# Changing a nanobody against enamine/imine deaminase

Target, enamine/imine deaminase: MSRTLSTENAPAAIGPYVQGVDLGSMIITSGQIPVDPKTGDVPEDVAAQARQSLENVKAIVESAGLKVGDIVKTTVFVKDLNDFATVNAAYEAFFTEHKATFPARSCVEVARLPKDVKIEIEAIAVRR

Starting nanobody, numbered sequentially along its chain: EVQLVESGGGLVQAGGSLRLSCVASGITSNLDFMAWYRQPPGNERDWVATILDGYLYYADSVKGRFTVSRDNAKNTLYLQMNSLEPEDTATYYCWDYLRKIWGQGTLVTVSS

Every structure and outcome described here comes from a model's prediction rather than from an experiment.

## L52K/Y57G

How does the binder's L52K/Y57G mutant rate against the starting design, our first reference? It is predicted to be very harmful to binding. In CDR2, L52 rests against target A90 and Y57 against target R51, whereas the mutant cannot be placed reliably. Lysine brings charge to a nonpolar contact and glycine removes a side chain altogether, so either could be responsible.

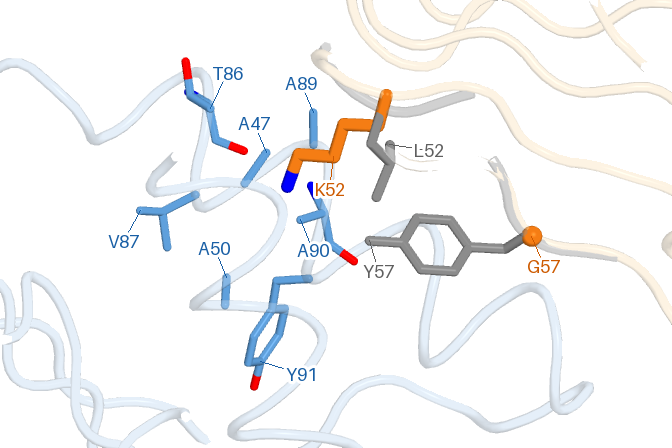
L52K/Y57G overlaid on the reference pose near target A47, T86 and A90, with old side chains gray, new ones orange and target residues blue. Dashes in these pictures mark polar contacts in a single prediction; the text goes by what most predictions agree on, which may be fewer bonds.

## L52K/L98Y

Would L52K/L98Y outcompete the reference for the target? No, it is predicted to lose badly, with no dependable binding pose. The binder's L98, in CDR3, only grazes target A85 and A89. Suspicion falls on the lysine shared with the previous mutant, though the bulkier tyrosine may also matter.

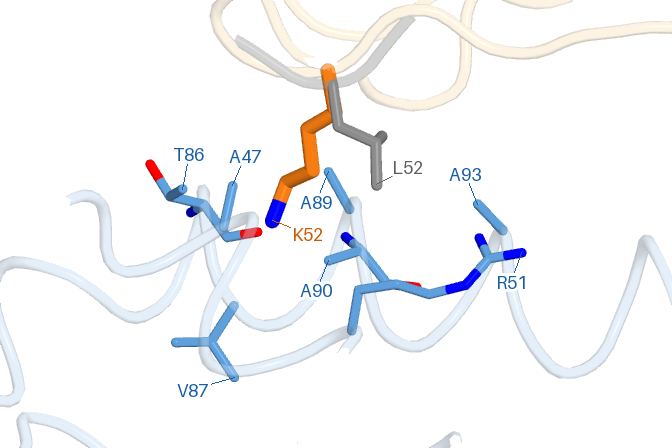
L52K overlaid on the reference pose near target A47, R51 and A90.

## D53E/R99K

Is it true that D53E/R99K would favor binding? Yes, the model predicts a gain, and this mutant becomes the reference. In CDR2, the binder's E53 remains close to the like charge of target D45, but its longer side chain also reaches target A47. Binder position 99, in CDR3, makes no lasting contact with either side chain. The added packing is a plausible cause, although neither change is tested alone.

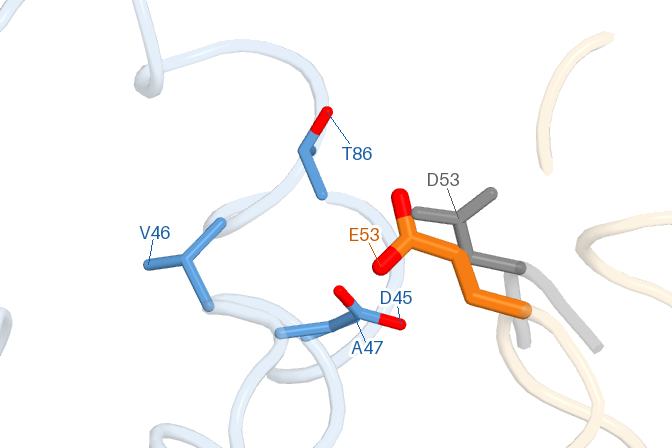
D53E beside target D45, V46, A47 and T86.

## Y57W

Does Y57W make the nanobody a weaker binder? No, its predicted binding barely shifts, and the reference stays. Tryptophan keeps tyrosine's contact with target R51 and extends to target A48 and E55. Nearby, binder L52 meets target R51, binder E53 packs against target D45, and binder Y55 hydrogen-bonds to the backbone of target E44. However, binder Y97 loses target E92. More contacts need not mean a better design.

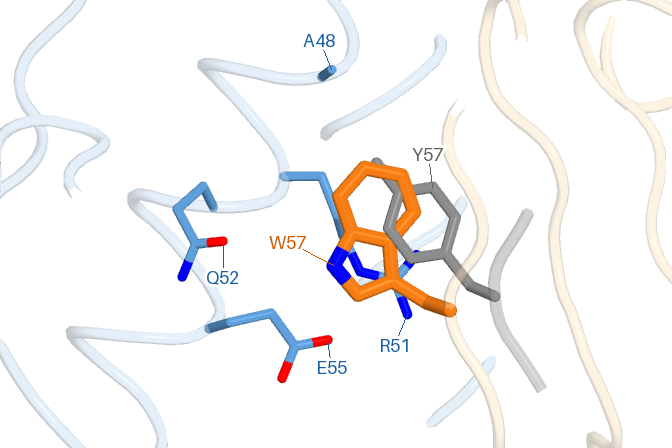
Y57W beside target A48, R51, Q52 and E55.

## Y55Q/Y97K

How does Y55Q/Y97K rate as a change to binding? It is predicted to be severely harmful. The binder's Y55, in CDR2, lies against target D45 and A48, and its Y97, in CDR3, against target E92 and A93. With both rings replaced by flexible polar chains, no convincing pose emerges. Lysine might seem suited to this acidic surface, but any attraction apparently fails to rescue the pair.

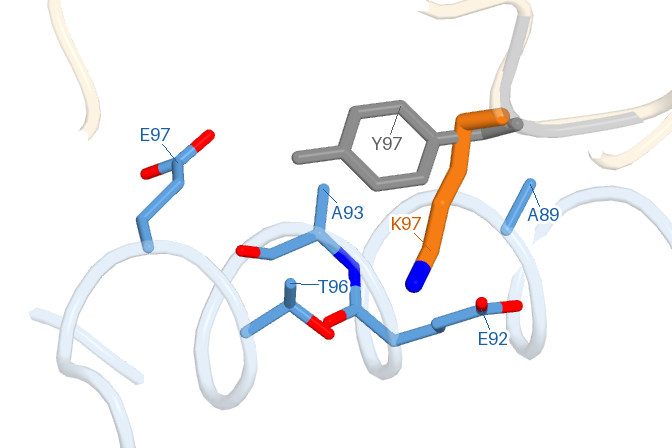
Y97K overlaid on the reference pose near target E92, A93 and E97.

## L52F/Y55F

Would L52F/Y55F beat the reference? No, the prediction puts it far behind, with its position on the target uncertain. Both changes look mild, yet phenylalanine may crowd the space that binder L52 fills beside target A90, and binder position 55 loses its hydroxyl near target D45. The two effects cannot be separated.

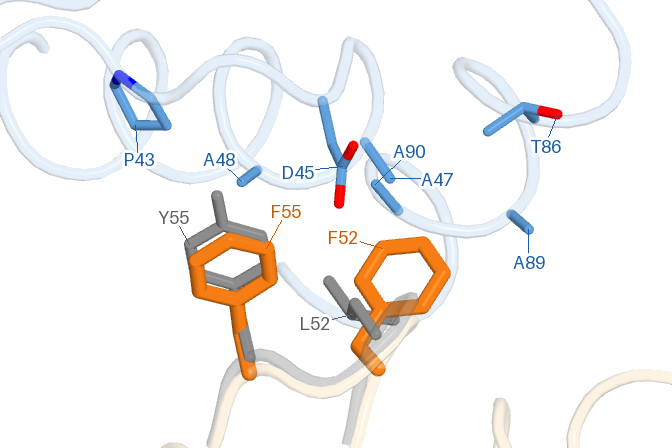
L52F/Y55F near target D45, A48 and A90.

## T50D

Would T50D favor binding relative to the reference? No, it is predicted to disfavor it strongly, leaving no trustworthy pose. The binder's T50, in CDR2, hydrogen-bonds to target E97. Aspartate normally cannot donate that bond and would face another negative charge, which probably explains the loss.

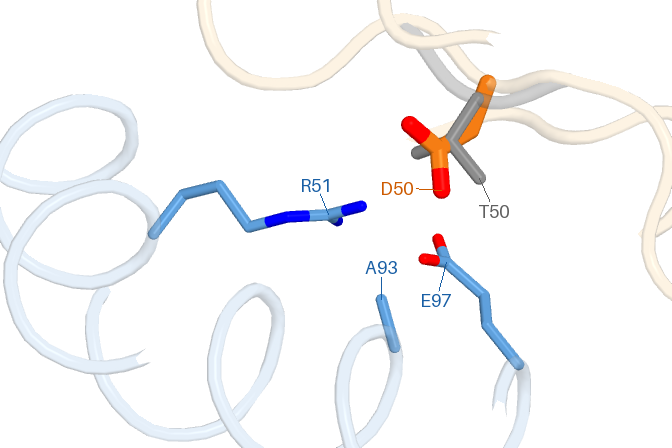
T50D overlaid on the reference pose near target R51, A93 and E97.

## E53D/Y57F

Is it true that E53D/Y57F weakens binding? Yes, it is predicted to be weaker. The binder's shorter D53 gives up target A47 while staying near the charge of target D45, and its F57 retains target R51. Elsewhere, binder W47 loses its hydrogen bond to target E97, and binder Y55 slips off target D45. This fits the earlier hint that reaching A47 helps, but the missing hydroxyl at 57 could contribute.

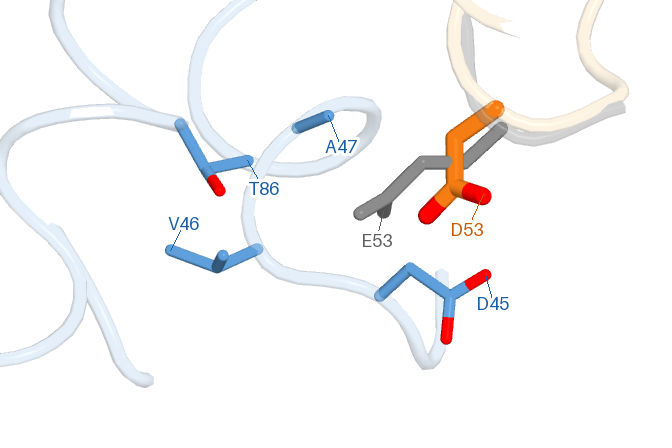
E53D beside target D45, V46, A47 and T86.

## E53F

How should E53F be rated? It is predicted to be beneficial, and it becomes the reference. Phenylalanine packs against target D45 and A47 without glutamate's negative charge, so relief from repulsion is a likely reason.

The neighboring contacts rearrange too. Binder F33, in CDR1, trades target T86 for A90 and A93, binder L52 moves from target A90 to A47, and binder Y55 lets go of target D45.

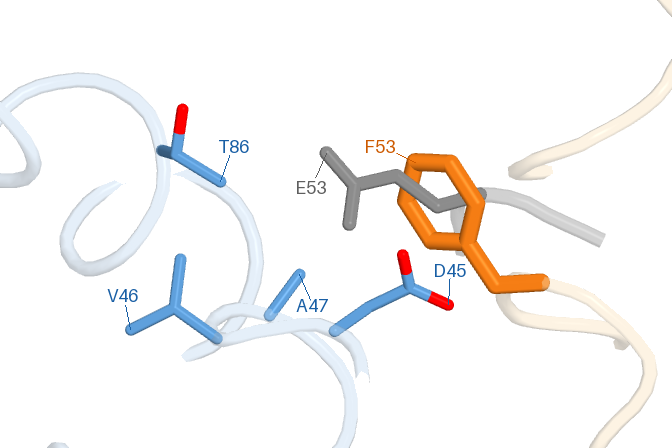
E53F beside target D45, V46, A47 and T86.

## L56T/Y57W

Would L56T/Y57W outcompete the reference? Yes, it is predicted to, and both changes are carried forward. Binder Y57 now touches target R51 and E55, and tryptophan adds target A48. Binder Y55 gains a hydrogen bond to the backbone of target E44, although binder L52 loses target R51 and binder D60 approaches the like charge of target E62.

Binder position 56, in CDR2, has no steady contact before or after. Since Y57W alone made little difference earlier, the gain may depend on T56 or on the presence of F53; the contacts do not settle it.

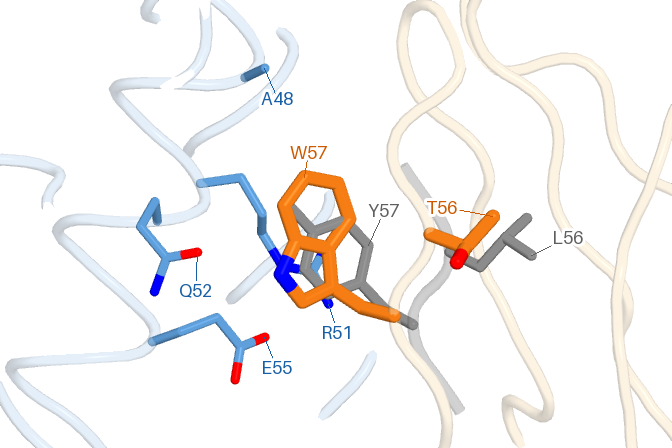
L56T/Y57W near target A48, R51, Q52 and E55.

## F53L/Y55I

Is it true that F53L/Y55I would favor binding? No, predicted binding falls sharply, and the model finds no reliable pose. Binder F53 covers target D45 and A47, while binder Y55 packs against target P43 and A48 and bonds to the E44 backbone. The replacements are hydrophobic but shorter, and isoleucine has no hydroxyl, so lost reach or lost hydrogen bonding may be the problem.

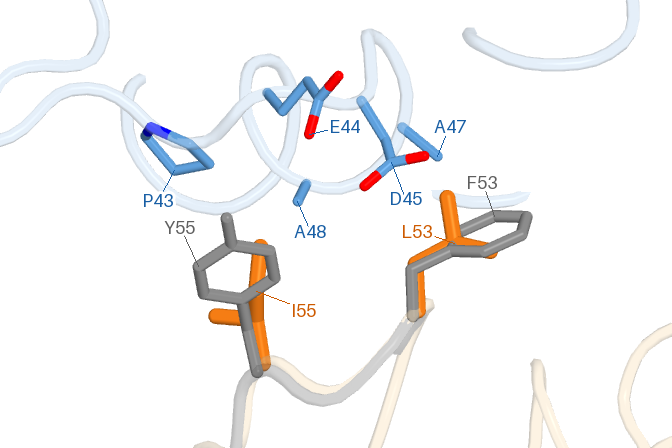
F53L/Y55I overlaid on the reference pose near target P43, E44, D45, A47 and A48.

## L52E

Does L52E make a weaker binder? Yes, it is predicted to be much weaker, with no well-defined pose. The binder's L52 now sits against target A47 and A48. Those small nonpolar side chains offer a carboxylate no partner, so burying one there is probably costly.

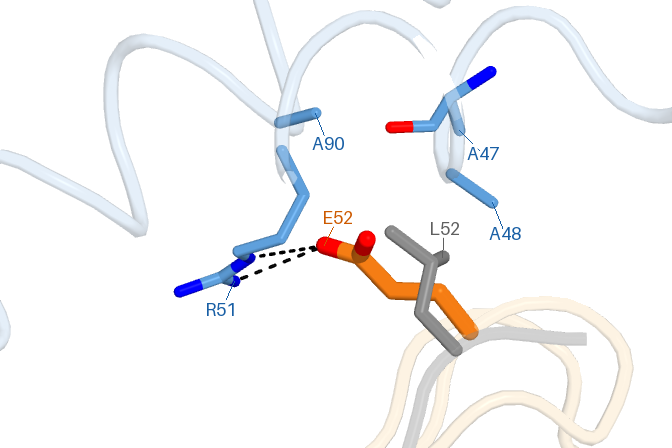
L52E near target A47, A48, R51 and A90.

## L52E/Y97F

How does L52E/Y97F rate? It is predicted to be very harmful, and its placement is unresolved. In the reference, binder Y97 packs against target A93 and E97 and hydrogen-bonds to the latter, which phenylalanine's ring cannot do. But L52E already causes a large loss alone, so this mutant says little about that hydroxyl.

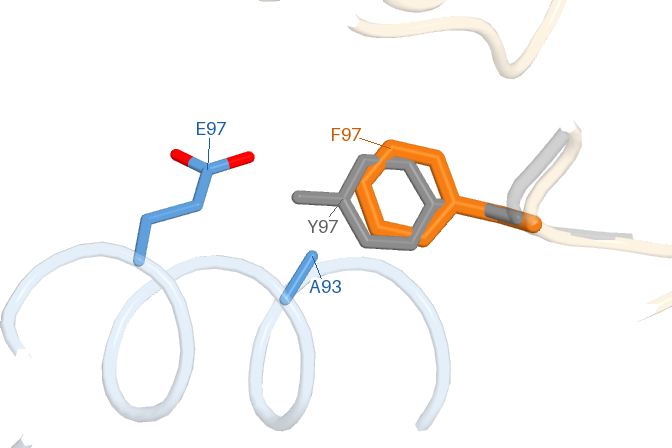
Y97F overlaid on the reference pose near target A93 and E97.

## F53N

Would F53N outcompete the reference? Probably not; they are predicted to be evenly matched, and F53 stays. Asparagine loses target A47 but keeps touching target D45 and adds a hydrogen bond to it. Binder R45 gains a backbone hydrogen bond with target K99, while binder L52 loses target A48. A ring therefore seems optional at 53. What phenylalanine and asparagine share is the absence of a negative charge beside D45.

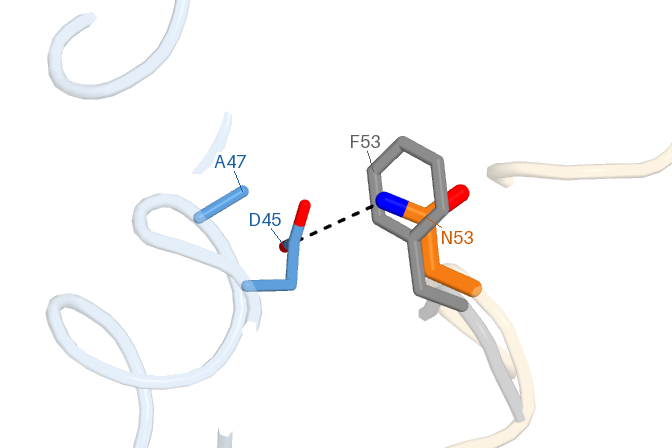
F53N beside target D45 and A47.

## F33Y/F53Y

Would F33Y/F53Y favor binding? No, it is predicted to disfavor it heavily. Binder F33 spans target A89, A90 and A93, but tyrosine keeps only A90. Binder Y53 holds target D45 yet loses A47, and binder W57 loses target A48. A hydroxyl may fit poorly against alanines, particularly at 33, though neither change is isolated.

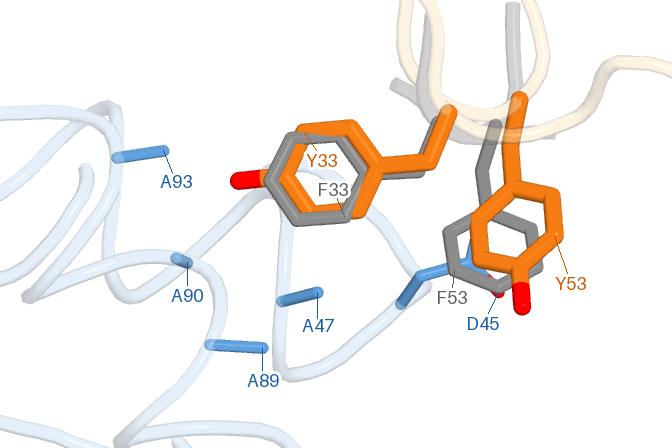
F33Y/F53Y near target D45, A47, A89, A90 and A93.

## L52N/Y97I

Is L52N/Y97I a weaker binder than the reference? Yes, by a wide predicted margin, and no credible pose is found. Asparagine puts a polar amide where leucine meets target A47 and A48. Isoleucine removes both the ring and the hydroxyl that engage target A93 and E97. Either could undermine the interface.

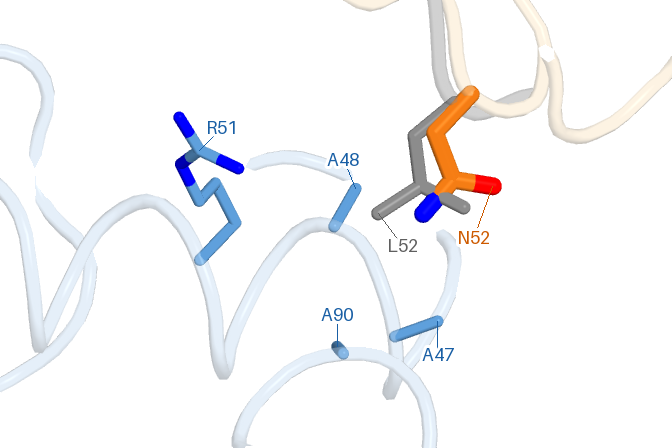
L52N overlaid on the reference pose near target A47, A48, R51 and A90.

## Y97H

How does Y97H rate as a change to binding? It is predicted to be harmful. Histidine preserves the contact with target A93 and a hydrogen bond to target E97, but no longer packs against that glutamate. This suggests that tyrosine's larger ring contributes something a hydrogen bond alone does not replace.

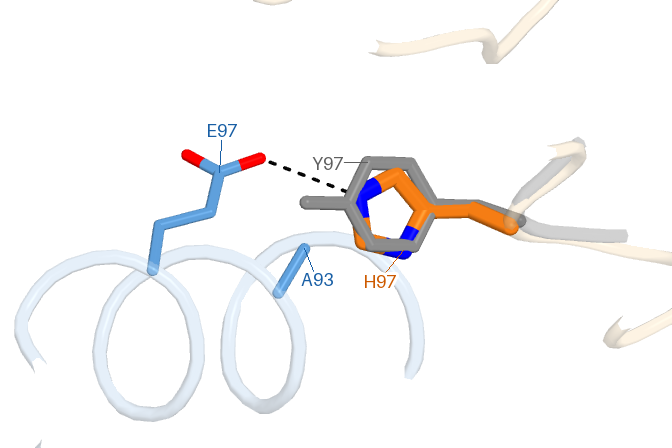
Y97H beside target A93 and E97.

## L52K

Would L52K outcompete the reference? No, it is predicted to lose by a long way, without a settled pose. Like glutamate, lysine brings charge to leucine's place against target A47 and A48. Both signs of charge fare badly on their own, which points to a need for nonpolar packing here.

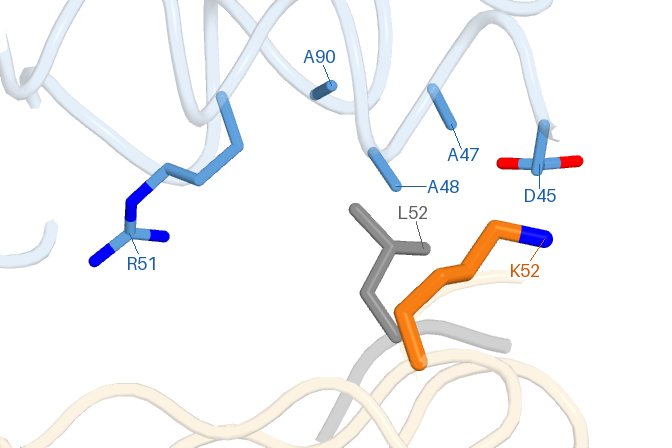
L52K near target D45, A47, A48, R51 and A90.

## What this target wants from a binder

The best design carries D53F/L56T/Y57W/R99K and is predicted to bind far better than the start, with a confidently modelled interface.

Its sequence is: EVQLVESGGGLVQAGGSLRLSCVASGITSNLDFMAWYRQPPGNERDWVATILFGYTWYADSVKGRFTVSRDNAKNTLYLQMNSLEPEDTATYYCWDYLKKIWGQGTLVTVSS

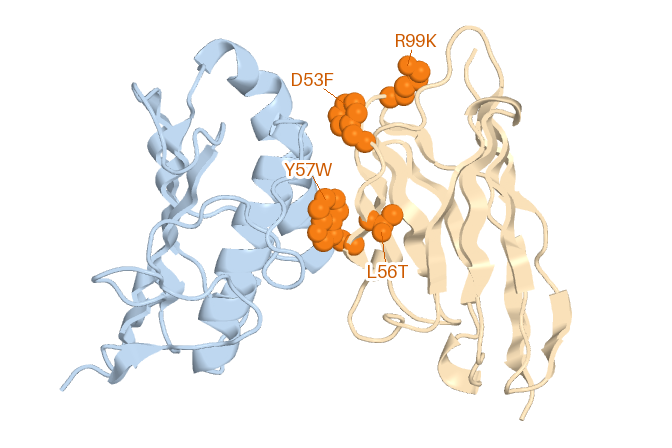
The whole final complex, with the target pale blue, the binder pale orange and side chains that differ from the start as orange spheres.

The predictions favor nonpolar side chains over the target's helical alanines: binder F33 on A89, A90 and A93, and binder L52 on A47 and A48. Every mutant that replaces L52 fares far worse, and the single changes argue most clearly against charge there.

Beside target D45, they favor an uncharged residue at binder position 53, with phenylalanine and asparagine about equal. Binder Y55 supplies packing and a hydrogen bond to the target's P43–E44 loop, although it is only ever replaced alongside another change. Binder W57 spreads across target A48, R51 and E55, but its advantage over tyrosine appears only in combination.

Around target E97, the predictions favor hydrogen-bond donors, supplied by binder W47, T50 and Y97. They disfavor aspartate at 50 and the smaller histidine at 97. Salt bridges complete the modelled interface, from binder framework E44 and D46 to target K99 and from binder K100 to target E92, though no mutant tests their value.

Overall, the predictions favor closely fitting nonpolar contacts on the alanines, neutral partners for target D45 and E97, and caution with even mild-looking changes among these residues.